Client: The target is the coenzyme Q-binding protein COQ10 START domain-containing protein from Cyanobacteriota.

Target sequence: MTVFSPLLPNITDRLSSAERDALSRKQPVVTGQNGDYVGWILVEAPQDVVWDVLTDYSNFSQFLPTVVSSRVLTAEGNRKVVEQVDRRRILLMDITSTVQTENIEQAPDQIRFRLVSGDLNTLQGSWQIHGVEMKASDRPQVVITQTVTAEANAGFLNGMFYRVFEDSLKENLIALQQESERRL

Starting minibinder: SYSNFDTLEGPTRFLLQFAGVLVRRNPDDPELRAKYERLRALANDPDASDAEIERAGAELAEYAERYL

Predicted structure:
């Protein structure tokens, strides 16, 4: 079991050699398009620190660059309903969205989320944390993966929304890495 | 903000504002300018149909994605 957890043996199998190299250099990798994405980032921090960062919902606006506000509306055991307002500036214009998500926490390594209400038609996916040894280091290493499916409700602007969304995924992965490592 | 896209007016105004900046910054892209001017003309034409505006909007938005 510990040798072949469902995610450890195959977490990077779908990545090209260039993408695996980028991941080992601590760069984010995002694959997919048009609302269906998978993201990866290497983090040199213990799994429990990364878990604390991923579940630190009410502080997301302090370390995630796209988040204006984030607050827990409901907390019932491992179920958290979170309202998040995102904003991204493009040229001279702000693109803002508000969503409420249900987050089902399966400690210590998985969060499944889905849209409850907001500016999207759909939003769902998961976060997962995997212990790895991708580079020589005397610190623990994990890979964070995010799987997300989003369907925008912006008419003929949907394609632009998906491009902005994809860039935001990369920025947020970097921010999660930096915050996790800062907490050490 | 584009959270209220119930009619074509909001998306069209947003896109014309965004693409207008792009046209000024990219004088060497005549396709961008042509698509921008087409949507702008339709938006100012009282006889333009919603279908014409939506089609021109989609073509401009798709093209402008390369600048994101």
């Amino acid at each position: 079991m510990t040798v072949f957890s469902p995610l450890l043996p195959n977490i990077t199998d779908r990545l090209s050699s260039a993408e695996r190299d980028a991941l080992s250099r601590k760069q984010p990798v995002v694959t997919g398009q048009n609302g269906d994405y998978v993201g990866w980032i290497l983090v040199e921090a213990p799994q429990d620190v990364v878990w604390d960062v991923l579940t630190d919902y009410s502080n997301f606006s302090q370390f995630l660059p796209t988040v204006v506000s984030s607050r827990v509306l409901t907390a019932e055991g491992n179920r958290k309903v979170v309202e998040q307002v995102d904003r991204r500036r493009i040229l001279l214009m702000d693109i803002t969205s508000t969503v409420q998500t249900e987050n089902i926490e399966q400690a210590p390594d998985q969060i499944r989320f889905r849209l409850v209400s907001g500016d999207l038609n759909t939003l769902q996916g998961s976060w997962q944390i995997h212990g790895v040894e991708m580079k020589a280091s005397d610190r623990p290493q994990v890979v964070i993966t995010q799987t997300v499916t989003a369907e925008a409700n912006a008419g003929f602007l949907n394609g632009m929304f998906y491009r902005v969304f994809e860039d935001s995924l990369k920025e947020n992965l970097i921010a999660l890495q930096q915050e996790s490592e800062r907490r050490l | 903000s584009y959270s209220n896209f119930d009619t074509l007016e909001g998306p069209t105004r947003f896109l014309l504002q965004f693409a207008g900046v792009l046209v000024r910054r990219n004088p060497d892209d005549p396709e961008l300018r042509a698509k921008y001017e087409r949507l702008r003309a339709l938006a100012n034409d009282p006889d333009a149909s919603d279908a014409e505006i939506e089609r021109a909007g989609a073509e401009l938005a798709e093209y402008a994605e390369r600048y994101l």

Consultant: All structures and binding effects here are predictions drawn from modelled interfaces, not measurements.

Client: Is Q17Y an upgrade?

Consultant: No, it is predicted to be more of a sidegrade. Gln17, in the binder's second helix, rests on target Met93, and tyrosine also reaches neighbouring Leu92. Meanwhile, binder Glu65 loses its salt bridge to target Arg163. The baseline, the best design so far, stays the starting sequence.

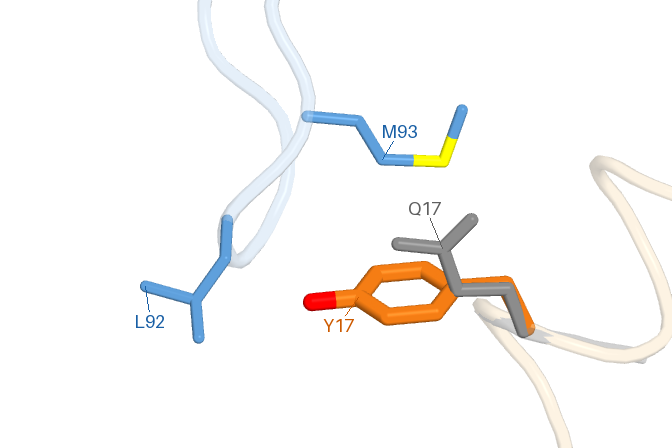
Q17Y beside target Leu92 and Met93, with the old side chain gray, the new one orange and the target's residues blue. Only one of the repeated predictions is pictured each time, with dashes for its possible hydrogen bonds; the text follows the consensus of the predictions, so the two can differ.

Client: Which direction does affinity for the target move with P11R?

Consultant: Upward, in the prediction. Pro11, also in the second helix, touches target Phe156 and Leu157. Arginine keeps both and extends along the same loop to Ala154 and Gly155. Its long, flexible side chain plausibly suits this stretch, where small residues leave the backbone accessible. P11R joins the baseline.

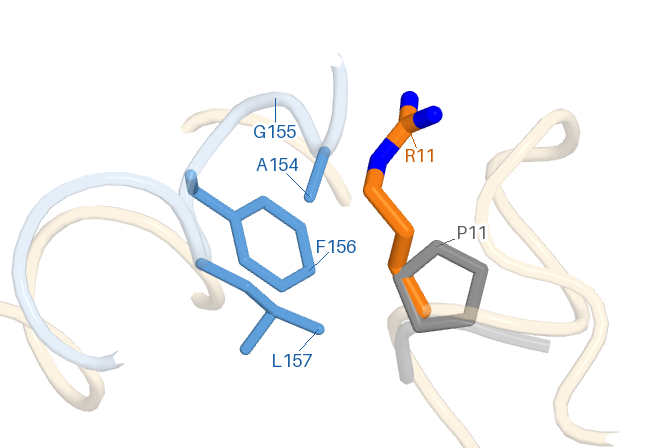
P11R with target Ala154, Gly155, Phe156 and Leu157.

Client: Is L8E+A61S favourable or unfavourable for binding?

Consultant: Neither; the computed effect looks neutral. Binder Leu8 lies against target Phe156, whereas glutamate finds no stable partner. In the fourth helix, Ser61 keeps alanine's contact with Phe156 and adds a hydrogen bond to its backbone, while binder Glu54 also settles against that residue. Gains and losses may cancel, and neither change is kept.

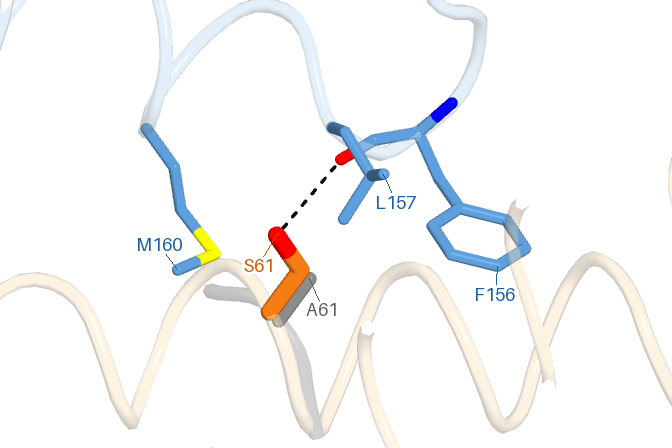
A61S with target Phe156, Leu157 and Met160.

Client: Would R11H+F18W tighten or loosen the grip on the target?

Consultant: Likely neither, according to the model. His11 hydrogen-bonds to the backbone of target Ala154 and Gly155 but gives up arginine's contact with Leu157. In the same helix, Trp18 retains phenylalanine's hold on target Leu91, Met93 and Met160, trading Ile90 for Leu157. This looks like another way of covering much the same surface, so the baseline stands.

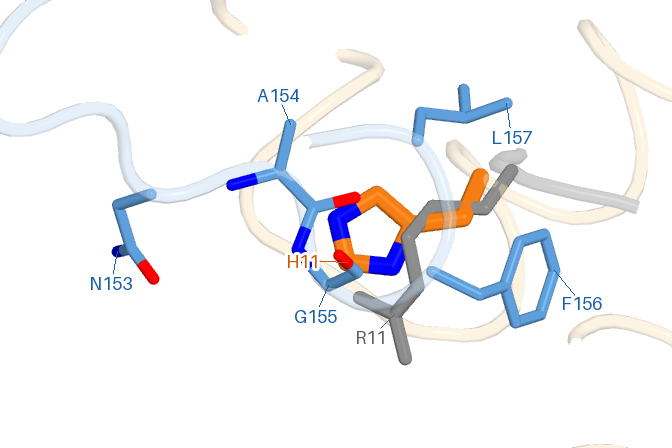
R11H beside the target stretch from Asn153 to Leu157.

Client: Is G57W an upgrade?

Consultant: No, it is a large predicted downgrade. Gly57, in the binder's fourth helix, only grazes target Phe156. With tryptophan there, no reliable bound arrangement emerges, so there are no new contacts to interpret. My inference is that having no side chain here leaves room that the target loop needs.

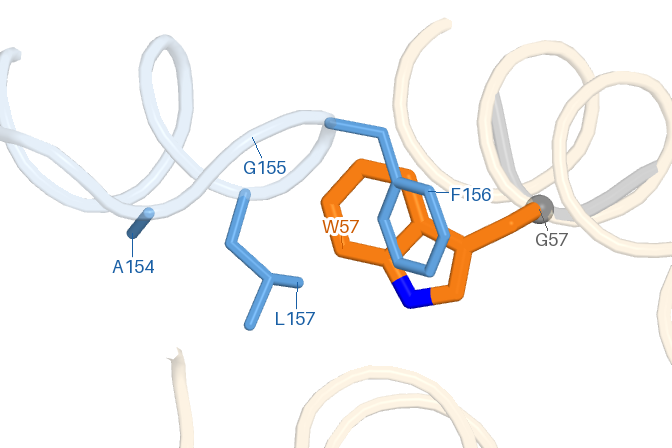
G57W laid onto the baseline's pose, near target Ala154, Gly155, Phe156 and Leu157.

Client: Which way does affinity move with Y2L+E54D?

Consultant: Predicted affinity moves upward. Tyr2, in the binder's first helix, has no lasting contact. Leu2 nestles among target Ile95, Ser97, Asp119, Leu120 and Phe161, and its backbone hydrogen-bonds to that of Thr96, in a target strand. Binder Phe5 also gains target Ile95, and Leu15 gains Met160, though Leu8 leaves Phe156. Position 54 just brushes Phe156 either way. The contacts suggest a new hydrophobic anchor at position 2, but the changes arrive together, so the credit is not settled. Both enter the baseline.

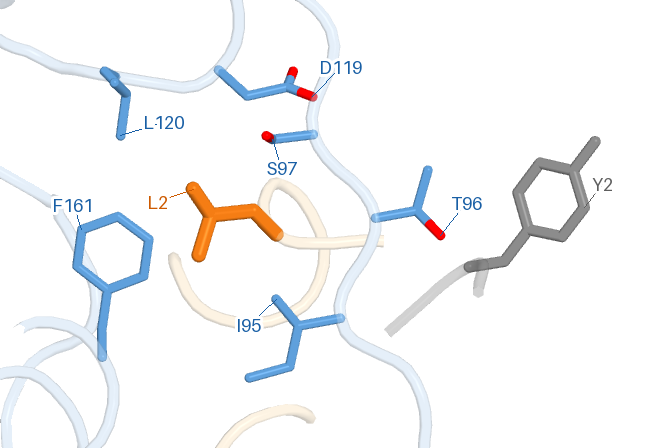
Y2L with target Ile95, Thr96, Ser97, Asp119, Leu120 and Phe161, the old binder laid onto the new pose.

Client: Does R11F+I53V count as favourable or unfavourable?

Consultant: Strongly unfavourable, as modelled. Phe11 touches the same target residues as arginine, Ala154 through Leu157, and position 53, in the fourth helix, remains at the fringe of Phe156. Elsewhere, binder Phe5 loses target Ile95 and Ala154, and Leu15 loses Met160. A rigid ring at 11 might unsettle its neighbours, or the smaller valine might alter the binder's own packing; this pair cannot separate the two.

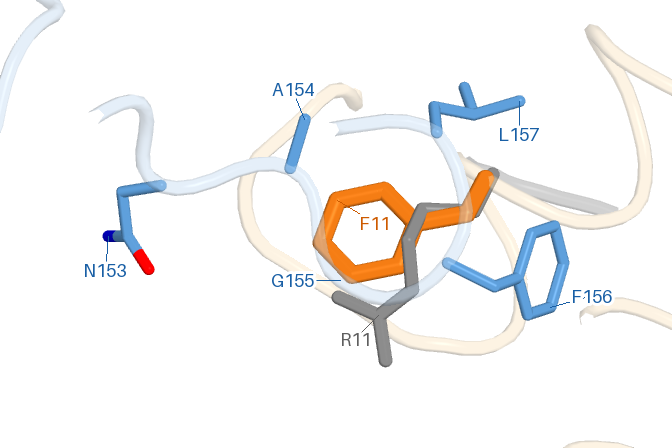
R11F beside the target stretch from Asn153 to Leu157.

Client: Would L15I+A61L tighten the grip or loosen it?

Consultant: It is expected to loosen it considerably. Leu15, in the second helix, spans target Phe156, Leu157 and Met160, while isoleucine keeps only Phe156. Leu61 reaches across to the two that are vacated, but binder Glu65 loses target Gly159 and Leu68 loses Met160. Shape may matter more than hydrophobicity here, although neither change can be blamed alone.

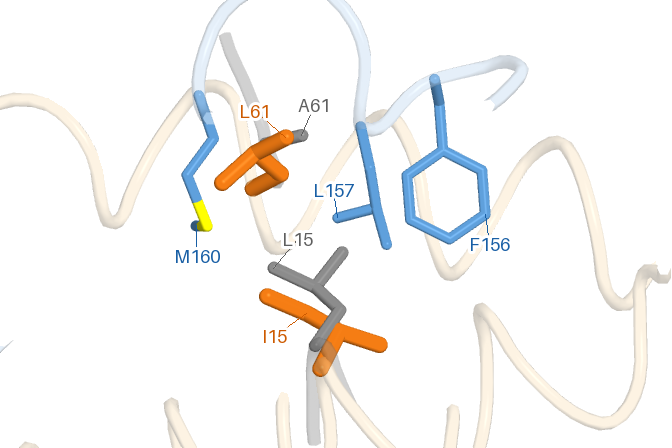
L15I+A61L with target Phe156, Leu157 and Met160.

Client: Would F5W be an upgrade?

Consultant: No, the model makes it a sidegrade. Phe5, in the first helix, sits against target Ile95, Ala154 and Leu157. Tryptophan holds those and adds Phe161, but binder Leu2 slips off Ile95 and Leu15 off Met160. The bigger ring seems to fit at its neighbours' expense, and Phe5 stays.

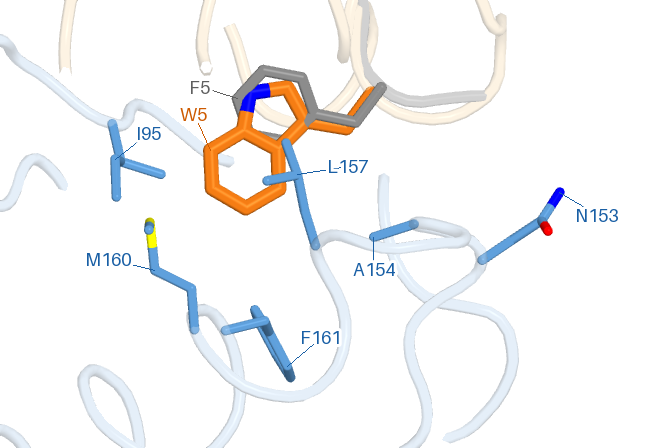
F5W among target Ile95, Asn153, Ala154, Leu157, Met160 and Phe161.

Client: Where does affinity go with R11P?

Consultant: Sharply downward, by prediction. Restoring proline keeps target Phe156 and Leu157 but surrenders Ala154 and Gly155, and a new contact between binder Phe18 and target Met93 does not compensate. This supports the value of reaching along the loop, though the Phe11 candidate shows that reach alone is no guarantee.

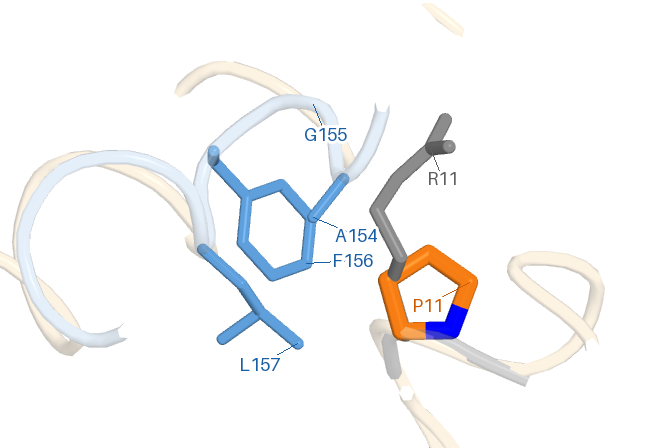
R11P with target Ala154, Gly155, Phe156 and Leu157.

Client: Is D54L+A58V favourable or unfavourable?

Consultant: Neither; it comes out neutral in the prediction. Both fourth-helix positions go from skimming target Phe156 to packing against it, and binder Leu8 rejoins them. However, binder Leu2 loses target Ile95 and Leu15 loses Met160. Extra hydrophobic cover around Phe156 brings no net gain here, so the baseline is unchanged.

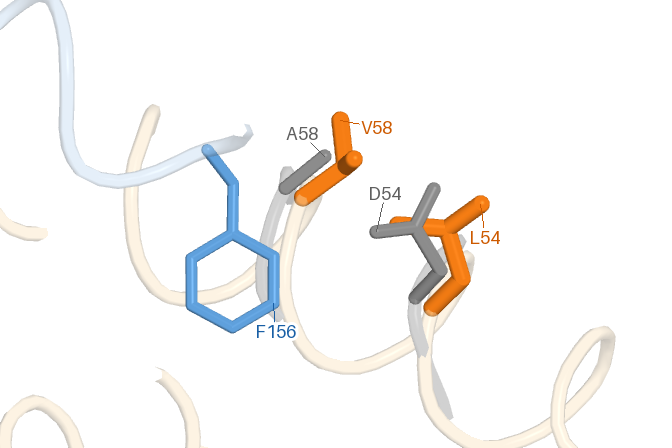
D54L+A58V around target Phe156.

Client: Does Q17K+G57W tighten or loosen the grip?

Consultant: The predicted grip is far looser. In the baseline, Gln17 lies on target Met93 and Gly57 sits at the edge of Phe156, but this candidate cannot be placed on the target with any certainty. G57W does the same alone, so we learn little about lysine at 17.

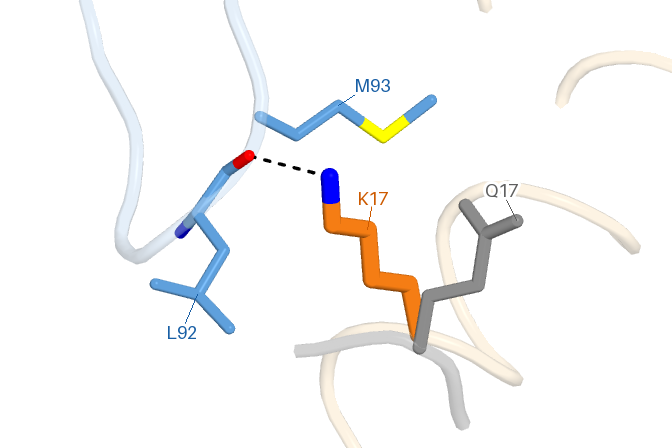
Q17K near target Leu92 and Met93.

Client: Is G57L an upgrade?

Consultant: No, it is computed to be a major downgrade. Leucine makes real contact with target Phe156, as does binder Ala58, but Arg11 loses Gly155 and Phe156, and Phe5 loses Ile95. Together with the tryptophan result, this suggests that bulk at 57 crowds the loop away from its other partners.

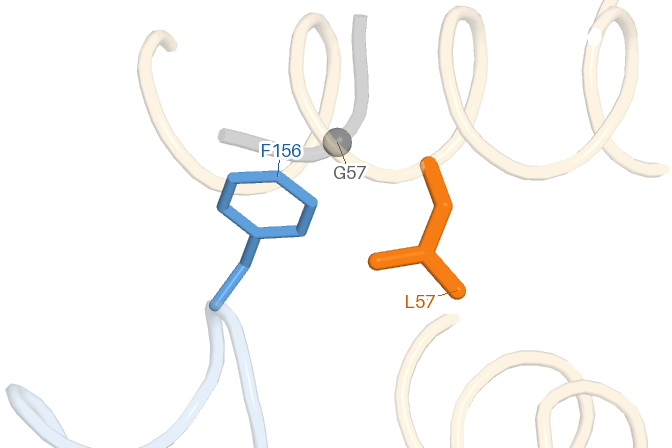
G57L beside target Phe156.

Client: In which direction does D6K move affinity?

Consultant: Upward, according to the model. Asp6, in the first helix, only skims target Asn153. Lysine also comes within marginal reach of Gly118, Asp119 and Asn121, but forms no firm contact, so packing does not explain the gain. Replacing a negative charge with a positive one near Asp119 may improve the electrostatics. D6K is carried forward.

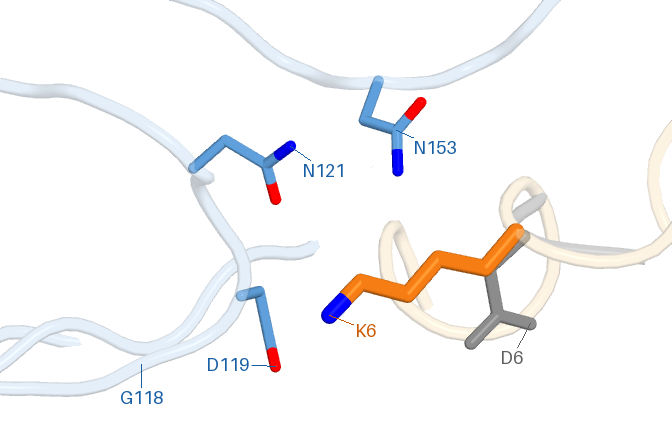
D6K near target Gly118, Asp119, Asn121 and Asn153.

Client: Would you call A61E favourable or unfavourable?

Consultant: Neither; its predicted effect is about neutral. Ala61 touches only target Phe156, while glutamate adds Leu157 and Met160 and hydrogen-bonds to the Met160 backbone. The cost of placing a charge beside hydrophobic residues may offset those additions. Alanine stays.

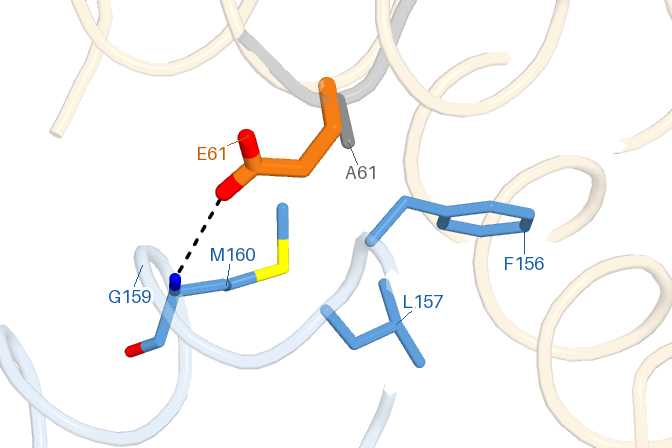
A61E with target Phe156, Leu157, Gly159 and Met160.

Client: Would L2T tighten or loosen the hold on the target?

Consultant: Loosen it, the prediction says. Threonine preserves the backbone hydrogen bond to target Thr96 and adds a hydrogen bond to Asp119, but leucine's packing against Ile95, Ser97, Asp119, Leu120 and Phe161 disappears. Binder Phe5 loses Ile95 too. This single change points to hydrophobic filling as important at position 2, with polar bonds an inadequate substitute.

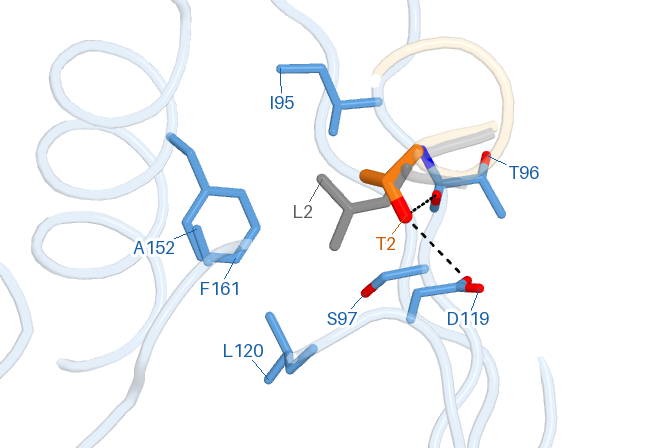
L2T with target Ile95, Thr96, Ser97, Asp119, Leu120, Ala152 and Phe161.

Client: Does L68E make an upgrade?

Consultant: No, it makes a large downgrade in the model. Leu68, the binder's C-terminal residue, lies against target Ile90, Met160 and Arg163, with its backbone hydrogen-bonded to Arg163. Glutamate keeps no consistent contact, and binder Leu2, Leu15 and Gln17 also lose some packing. Binder Glu65 regains its salt bridge to Arg163, but that does not rescue it. Despite the nearby positive charge, this spot appears to need a hydrophobic side chain.

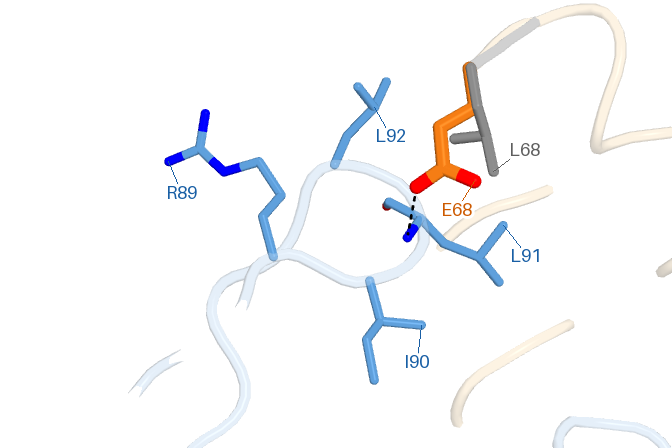
L68E with target Arg89, Ile90, Leu91 and Leu92, the old binder laid onto the new pose.

Client: Which direction does affinity take with F14D+D54T?

Consultant: Steeply downward, as predicted from the structure. Phe14, in the second helix, bridges target Met93, Ile95 and Leu157, whereas aspartate hardly reaches Met93. Binder Gln17 loses Met93 as well, though Arg11 gains a hydrogen bond to the backbone of target Ala154. Position 54 stays peripheral to Phe156. Swapping a ring for a charge on this hydrophobic patch is the likelier cause, but the pair does not isolate it.

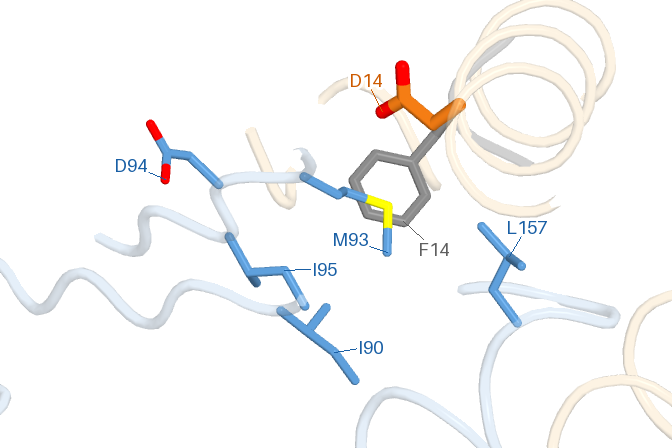
F14D with target Ile90, Met93, Asp94, Ile95 and Leu157.

Client: Which design comes out best overall?

Consultant: The one carrying Y2L+D6K+P11R+E54D. It is predicted to bind far better than the starting design, and its interface is modelled with confidence.

Final sequence: SLSNFKTLEGRTRFLLQFAGVLVRRNPDDPELRAKYERLRALANDPDASDAEIDRAGAELAEYAERYL

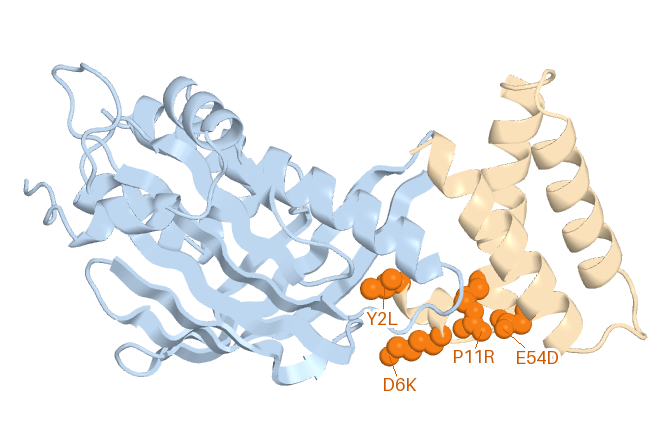
The final complex, with the target pale blue, the binder pale orange and the side chains that differ from the start as orange spheres.

Client: What does this target want from a binder?

Consultant: The predictions favour broad hydrophobic coverage of the target's Ile90 to Ile95 stretch and its Ala154 to Arg163 region. On the binder, Phe14, Leu15 and Phe18 form the centre, with Val21 and Leu22 on target Leu91 and an aromatic residue at position 5. A leucine anchors each end: Leu2 beside the target strand around Thr96, and Leu68 against Ile90, Met160 and Arg163. They also favour arginine at 11 to reach along the loop, lysine over aspartate at 6, and glycine at 57 to leave room for target Phe156.

They argue against bulk at 57, proline at 11 and polar replacements for either terminal leucine. With less certainty, since those changes come in pairs, they also discourage aspartate at 14, phenylalanine at 11 and isoleucine at 15 alongside leucine at 61. Extra contacts at 17, 54, 58 or 61 bring no predicted gain in these candidates, so a new contact is worth judging by what its neighbours lose.